The target is the transcriptional activator HlyU from Pseudomonadota.

Target sequence: MFHCIVLDMSKLENTNIKVSSSSLNELQTRAASVAEQLALLSNTNRLLVLCHLLEGEQSVGDLQSQLELSQSALSQHLSKLRDAGMVATRRDRQTIFYRIADPRVQEMMEALYRIYCV

Starting binder sequence: SKEELRFFLAIVKAVEPQIHQQLREGLEANERLLAAEEEYGEGSEPAEEAKEEFREKAGYGDDPEESKADFEQQLAFLKDLIERLREKIAQ

Structure prediction before any mutation:
């Protein structure tokens, strides 16, 4: 069950940044990508991970300290999000940081917030 | 706008059967993995190839029950979202 407490959209700095282009041919490709992203958002733990990443780039350790997930479970969720292009990594020495890579993630989370919390 | 909600509902309704298909494909890949392990042994080349296929269909873990649970949670979430969207559209 989705809960409003999961989403805190009050501090989203990227709400006004939309990188979008569309054409009739790209709409079908975009629809498939949106469907994949929606499916991945349909898991409470992945949704919580993305909520934290909307506040800024974070390491795996920082995310784990804020979530009640084992390192193995968190790593699996992050891998699914990365493979779908929703997050990206940056390495700083031995630490890997994750960040939101697709601005449409924020748009979808805003839509979910409006459906459940408004 | 209700028009935005109807568009989103159409997307959500299109996603649900895709998740059912992914669940079915993951279960079938797991069956193929189990069969390969029984016939050729764990760690054999056929079993390792079947394991890689399962990972692609079910995610990055080797645990079929966790993969199944993830897809089932996705379906439950989407079903609830469909009902919520219908309620919001109806006011």
């Amino acid at each position: 069950m989705f809960h409003c407490i999961v989403l805190d959209m009050s501090k989203l700095e990227n709400t006004n940044i939309k990188v979008s282009s569309s054409s009739l041919n790209e709409l079908q490709t975009r629809a498939a990508s949106v469907a994949e992203q929606l499916a991945l958002l349909s898991n409470t733990n992945r949704l919580l991970v993305l909520c934290h990443l909307l506040e800024g780039e974070q390491s795996v350790g920082d995310l784990q300290s804020q979530l009640e997930l084992s390192q193995s479970a968190l790593s699996q969720h992050l891998s699914k999000l990365r493979d779908a292009g929703m997050v990206a990594t940056r390495r700083d020495r031995q630490t890997i940081f994750y960040r939101i890579a697709d601005p449409r993630v924020q748009e979808m989370m805003e839509a979910l917030y409006r459906i459940y919390c408004v | 706008s209700k028009e935005e909600l109807r568009f989103f509902l159409a997307i959500v309704k299109a996603v649900e059967p895709q998740i059912h298909q992914q669940l079915r494909e993951g279960l079938e890949a797991n069956e193929r993995l189990l069969a390969a392990e029984e016939e050729y042994g764990e760690g054999s080349e056929p079993a390792e190839e079947a394991k890689e296929e399962f990972r692609e269909k079910a995610g990055y873990g080797d645990d079929p029950e966790e993969s199944k649970a993830d897809f089932e949670q996705q379906l439950a979430f989407l079903k609830d979202l469909i009902e919520r969207l219908r309620e919001k559209i109806a006011q």

All structures and outcomes here are computed predictions, and none has been checked by experiment.

What does D70T do to the starting binder? It brings a large predicted loss. Asp70, in the binder's third helix, forms a hydrogen bond with the target's Asn43 and salt bridges with Arg46 and Lys80. Threonine has no charge to offer those basic residues, which may be why this candidate cannot be placed reliably on the target.

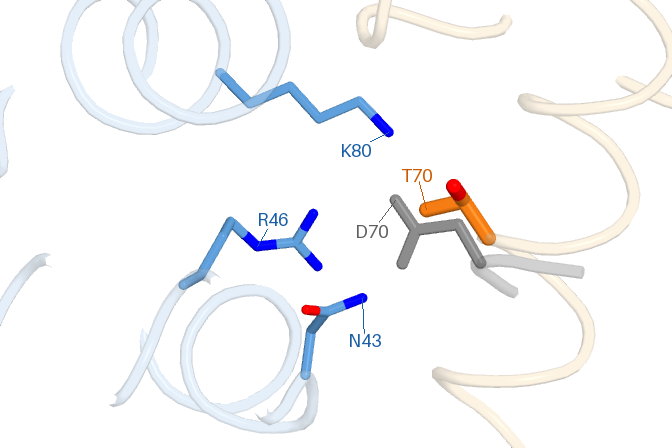
D70T overlaid on the parent's pose near Asn43, Arg46 and Lys80, with the old side chain gray, the new one orange and target residues blue. In every panel, a dashed line is a polar contact in that particular model; a bond that most other predictions lack is treated as absent in the text.

How does Q74E fare? The predicted effect is strongly negative. Gln74, one turn further along, rests against the target's Ala39 and Ser42. Glutamate keeps its shape but adds a charge, and the binding pose becomes uncertain. The old contacts alone do not explain so large a drop.

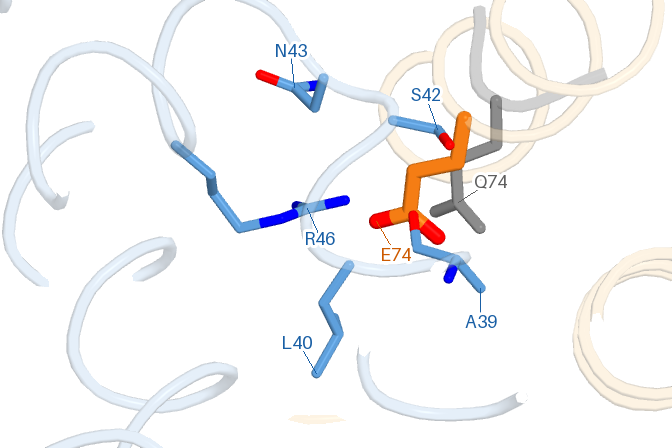
Q74E overlaid on the parent's pose, beside the target's Ala39, Ser42, Asn43 and Arg46.

Can K88R improve on the parent sequence, the best design so far? It is expected to be a weaker binder. Near the end of the third helix, Lys88 lies against the target's Ile115 and hydrogen-bonds to the backbone of Val118. Arginine keeps the charge, but its broader tip may fit less well, and no dependable pose emerges.

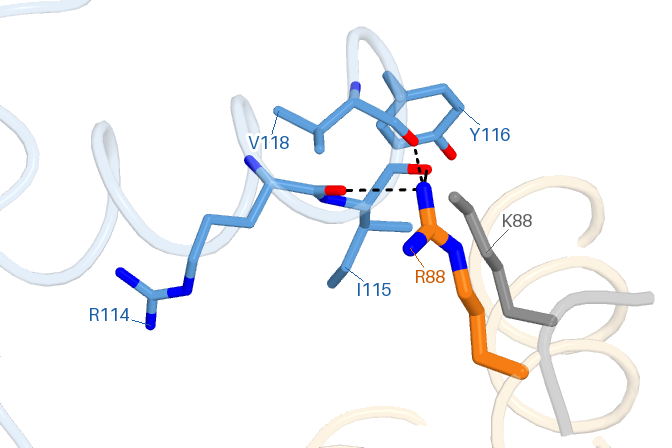
K88R near the target's Arg114, Ile115, Tyr116 and Val118.

What about L23M+E52K+K88R? This too is a predicted loss, with an unresolved pose. Leu23 and Glu52, in the binder's first and second helices, have no lasting contact with the target. Changing them does not rescue the arginine swap.

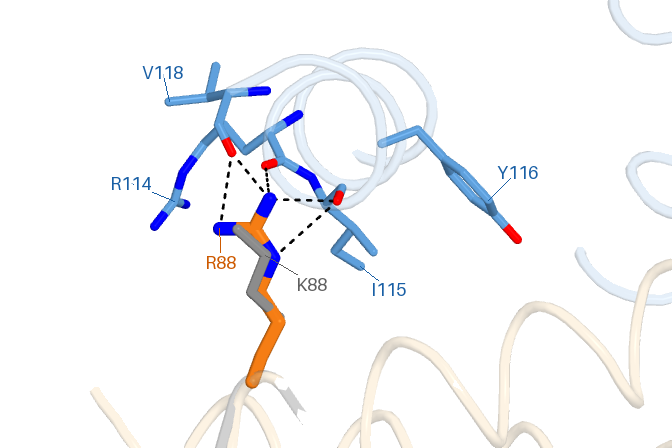
The K88R swap of this candidate, with the target's Ile115 and Val118.

Where does V15M+Q73N+L85F lead? The candidate is expected to be a much weaker binder. In the parent sequence, Val15 of the first helix meets the target's Ala35 and Leu38, Gln73 hydrogen-bonds to Asn43 and Thr44, and Leu85 touches Ile115. The swaps enlarge both hydrophobic side chains and shorten the polar one. Any of them could account for the failure to find a clear pose.

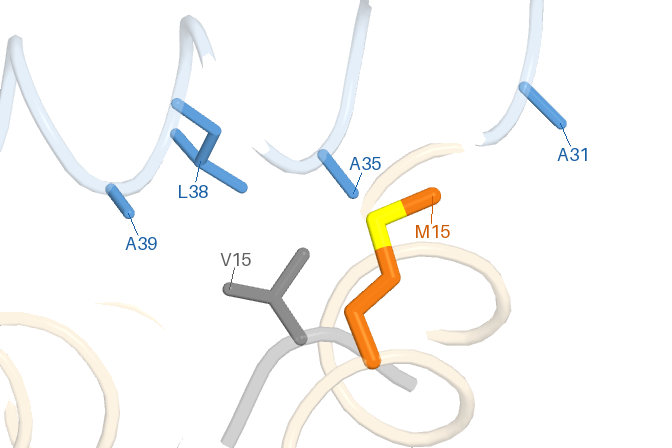
V15M overlaid on the parent's pose, facing the target's Ala31, Ala35, Leu38 and Ala39.

What follows from F8H+D70F+F77Y? A large predicted loss, with no trustworthy placement. The binder's Phe8 covers the target's Leu112 and Ile115, while Phe77 touches Phe2 and Ser42. Both rings become more polar just as Asp70 gives up its charge, so the damage could come from several places.

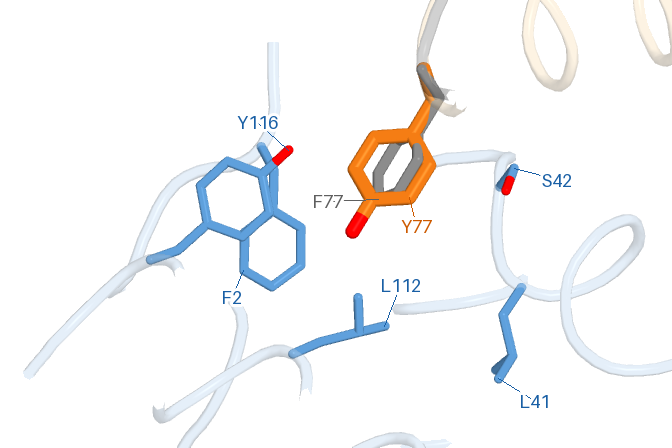
F77Y overlaid on the parent's pose, among the target's Phe2, Ser42, Leu112 and Tyr116.

Does A58D make a difference? Its predicted effect is negative. Ala58 sits in the loop between the binder's second and third helices and makes no sustained target contact. The aspartate version has no reliable pose, so the contacts offer no explanation.

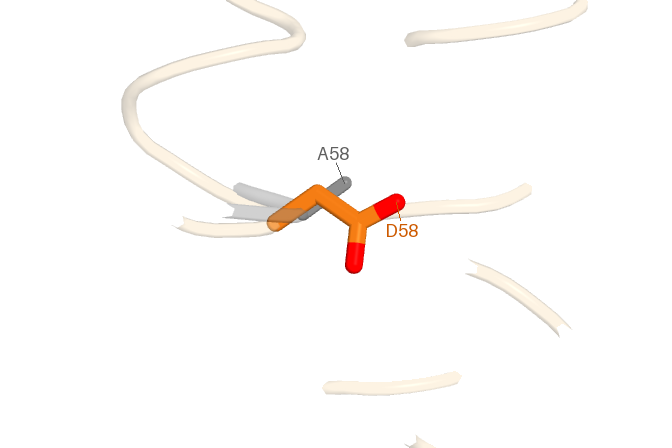
A58D overlaid on the parent's pose, with no target residue close enough to draw.

How does F8L+Y60F+D70Q compare? It is expected to be a far weaker binder, and its position on the target is unclear. The binder's Phe8 shrinks, and loop residue Tyr60, which leans on the target's Lys80 and Asp83, loses its hydroxyl. Every candidate that has neutralized Asp70 has fared badly, suggesting that this parent sequence depends on that charge.

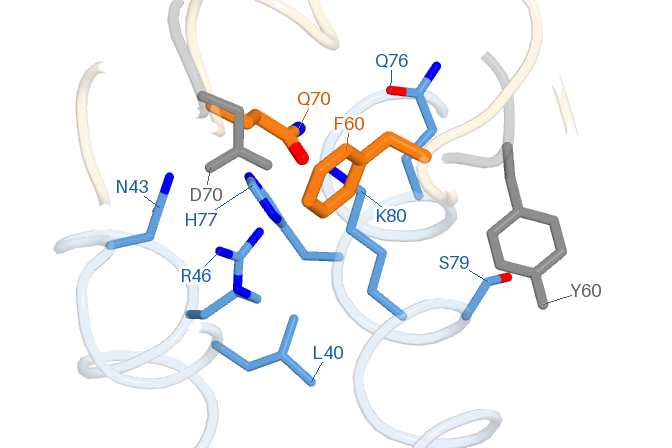
Y60F and D70Q overlaid on the parent's pose, near the target's Asn43, Arg46, Gln76 and Lys80.

And E66H? The result is a predicted loss. Glu66, early in the binder's third helix, only grazes the target's Gln76, yet histidine leaves the pose in doubt. Removing a negative charge may matter, but so faint a contact says little about the cause.

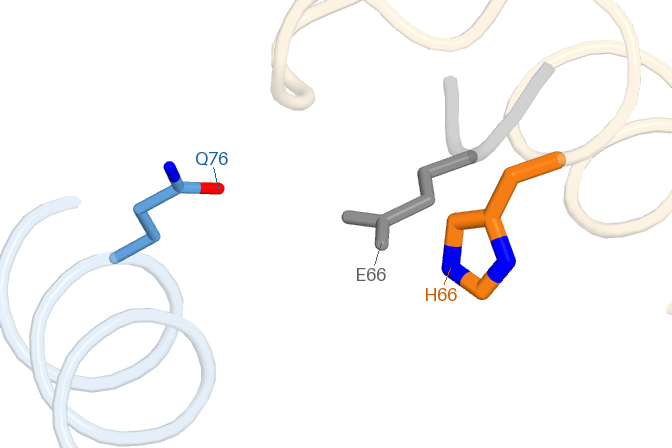
E66H beside the target's Gln76.

What happens with Y60K+Q73H+Q74N? The predicted effect is sharply negative, and no convincing pose remains. The binder's new lysine could be repelled by the target's Lys80. The other swaps reshape the glutamines lying along the target's Ala39 to Thr44, so no single cause can be picked out.

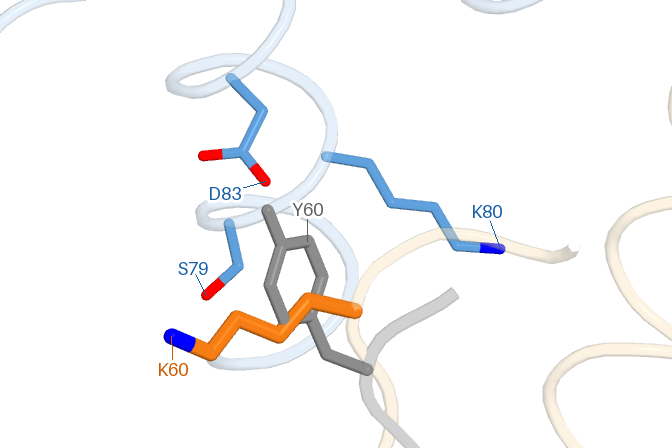
Y60K overlaid on the parent's pose, near the target's Ser79, Lys80 and Asp83.

How does I19F+Q74A+R84E turn out? It gives a large predicted loss. The binder's Ile19 and Gln74 both touch the target's Ala39, and Arg84 lies along Tyr116. The candidate adds bulk at the first position, trims the second and reverses the charge of the third. Without a settled pose, their effects cannot be separated.

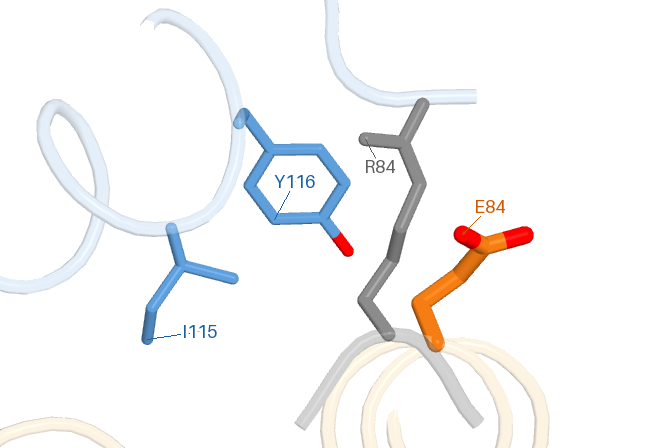
R84E overlaid on the parent's pose, next to the target's Ile115 and Tyr116.

What comes of V12T+G26F+A58D? This is a predicted gain, and it becomes the parent sequence. The binder's Thr12 touches the target's Leu38 as valine did, and Phe26, also in the first helix, makes no regular target contact. Asp58 now forms a salt bridge with the target's Lys80, which Tyr60 and Asp70 release. Tyr60 leaves Asp83 as well, while Phe8 reaches the target's Leu38 and Ile11 reaches Ala31 and Ala35.

The new salt bridge looks useful, but A58D alone was a predicted loss. Its partners may change how the binder sits, and the credit belongs to the combination.

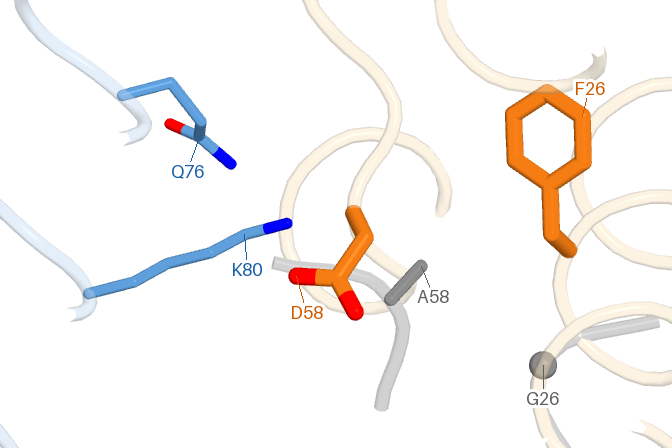
A58D and G26F, with the target's Gln76 and Lys80.

With these swaps in place, what does Q73H+F77T+R84F do? The candidate is expected to be a much weaker binder. In the parent sequence, Gln73 hydrogen-bonds to the target's Thr44, Phe77 touches Ser42 and Leu47, and Arg84 rests on Ile115 and Tyr116. Giving up a flexible amide, a large ring and a positive charge along one helix leaves no credible pose.

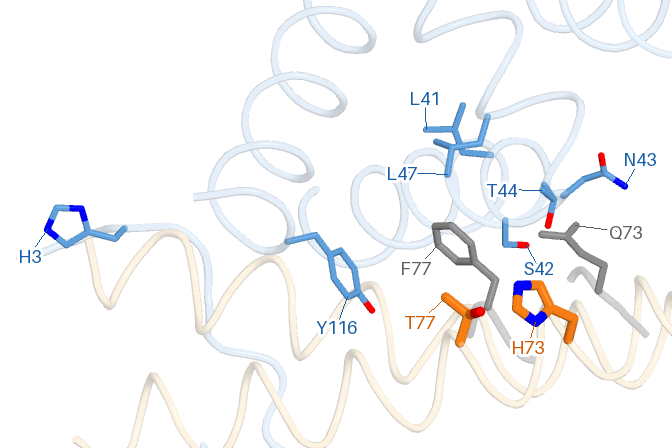
F77T and Q73H near the target's Ser42, Asn43, Thr44 and Leu47.

How does Q74E fare on this parent sequence? Here the predicted effect is positive, and the swap is carried forward. The binder's Gln74 had a hydrogen bond to the backbone of the target's Ala39. Glu74 instead sits against Ser42 and Asn43, hydrogen-bonds to Asn43 and forms a salt bridge with Arg46. Nearby, the binder's Gln73 gains a hydrogen bond to the Ser42 backbone, and Phe77 reaches Tyr116.

The same swap was a large predicted loss in the starting binder. Perhaps the intervening changes let glutamate reach Arg46, which Asp70 originally held. Either way, a swap's value depends on the sequence around it.

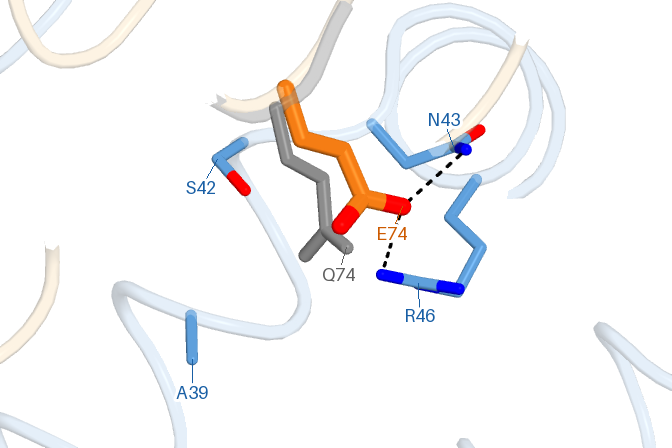
Q74E with the target's Ala39, Ser42, Asn43 and Arg46.

What is the effect of S1G+R6E+F54Y? The candidate is expected to be a stronger binder and becomes the parent sequence. These positions, at the binder's N-terminus and in its first and second helices, have no persistent target contacts before or after. The binder's Phe8 shifts from the target's Leu112 to Ala111, but that hardly explains the result, and the benefit may be indirect.

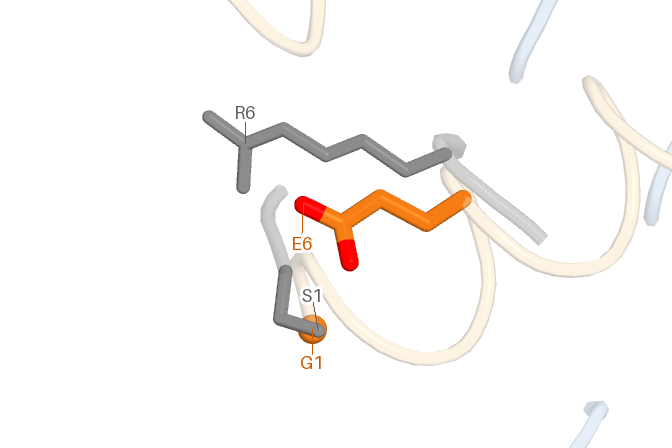
S1G and R6E, with no target residue near enough to show.

What does A10E+A69Q+Q73N bring? A predicted loss. Binder positions 10 and 69 stay out of regular contact with the target. Gln73 had hydrogen bonds to the target's Ser42 backbone and to both the backbone and side chain of Thr44, while Asn73 holds none. The shorter reach is a plausible cause, though it is not tested alone. Elsewhere, Glu74 gains a hydrogen bond to Ser42, Phe8 trades Ala111 for Leu38 and Leu112, and Asp80 no longer nestles against Tyr116.

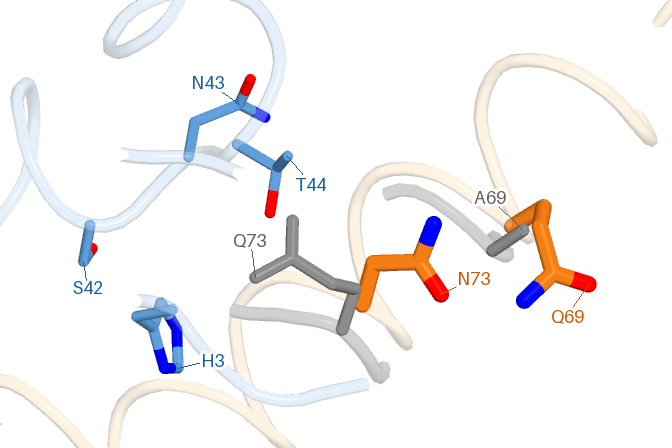
Q73N and A69Q near the target's His3, Ser42, Asn43 and Thr44.

How does I11P+F77Y+K88Q compare? Its predicted effect is strongly negative, and the pose is undetermined. The binder's Ile11 covers the target's Ala31, Val34 and Ala35, and proline may disrupt the helix there. Tyrosine adds a hydroxyl where Phe77 fits among His3, Ser42, Leu112 and Tyr116. Glutamine shortens and neutralizes the side chain that reaches the target's terminal Val118. All could contribute.

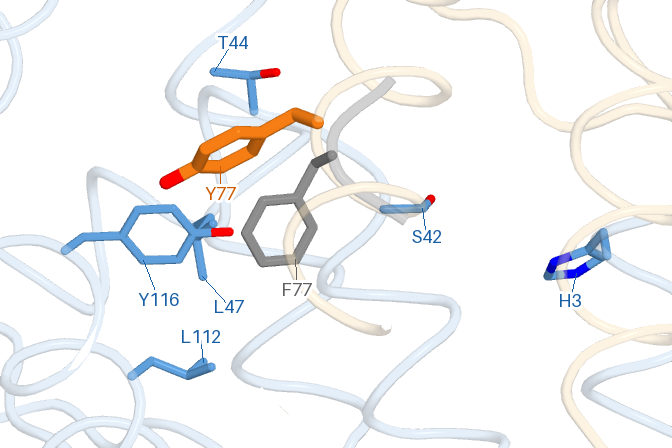
F77Y among the target's His3, Ser42, Leu112 and Tyr116.

What about L5T+F77I+L81F? This is a large predicted loss, without a well-defined pose. The binder's Leu5 merely brushes the target's Ile115, but Leu81 sits among Leu38, Leu112 and Ile115, one turn from Phe77. Moving the aromatic ring from position 77 to 81 keeps the surface hydrophobic, yet may leave a gap in one place and crowd the other.

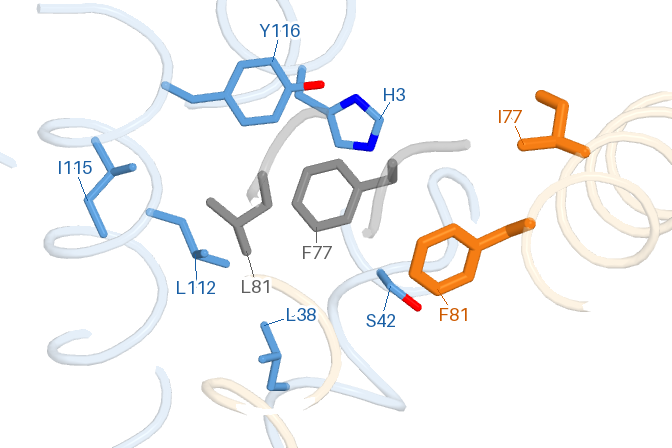
F77I and L81F overlaid on the parent's pose, near the target's Leu38, Ser42, Leu112, Ile115 and Tyr116.

Does I11V change anything? The predicted effect is about neutral, and the parent sequence keeps isoleucine. The binder's Val11 retains the target's Val34 and Ala35 but lets go of Ala31, suggesting that this contact is dispensable.

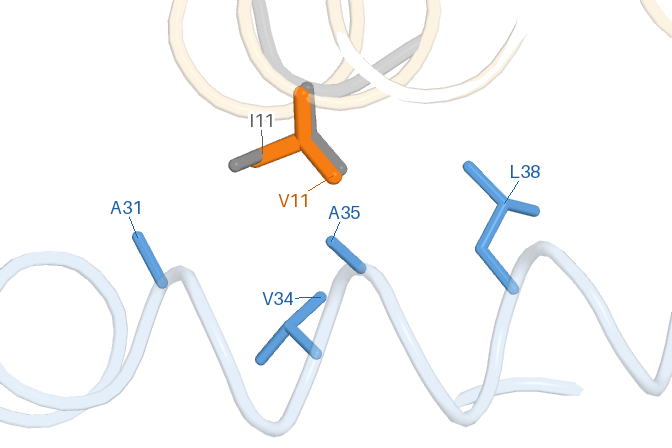
I11V facing the target's Ala31, Val34, Ala35 and Leu38.

The best design overall carries S1G+R6E+V12T+G26F+F54Y+A58D+Q74E. It is expected to be a much stronger binder than the starting one, and its interface is modelled with confidence.

Final binder sequence: GKEELEFFLAITKAVEPQIHQQLREFLEANERLLAAEEEYGEGSEPAEEAKEEYREKDGYGDDPEESKADFEQELAFLKDLIERLREKIAQ

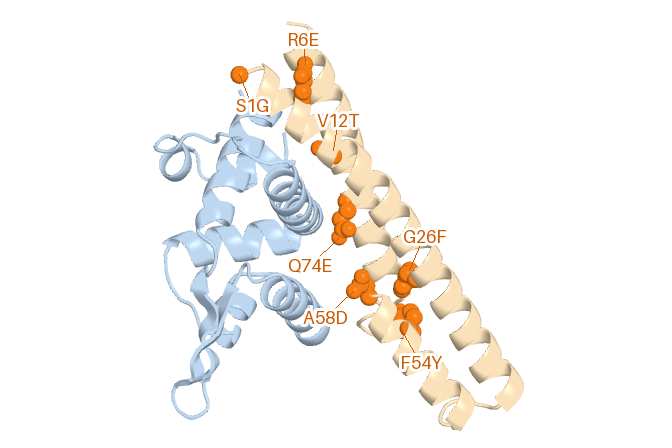
The whole final complex, with the target pale blue, the binder pale orange and the side chains that differ from the start as orange spheres.

The predictions favor a binder that covers the target's hydrophobic surface with well-fitted side chains. From the first helix, Phe7, Ile11, Thr12 and Val15 lie along the target's Ala31 to Ala39, and Phe8 meets Met108, Ala111 and Ile115. Position 11 accepts either isoleucine or valine. From the third helix, Phe77, Leu78, Leu81 and Leu85 cover the target's Leu38, Ser42, Leu112, Ile115 and Tyr116.

Around that surface, the predictions favor polar side chains with the right reach. The binder's Gln73 hydrogen-bonds to the target's Ser42 and Thr44, Asp80 and Arg84 hold Tyr116, and Lys88 reaches Val118. The target's Arg46 and Lys80 suit acidic partners, finally supplied by Glu74 and Asp58, although each was a predicted loss when added alone to the starting binder. The binder's loop also meets the target's Ser72, Ala73 and Gln76 through Tyr60.

The predictions argue against neutralizing Asp70 while it pairs with those basic residues, and against arginine at position 88 in the starting binder. They also discourage replacing Phe77 or Gln73 and putting proline in the first helix, though that evidence comes only from combined swaps.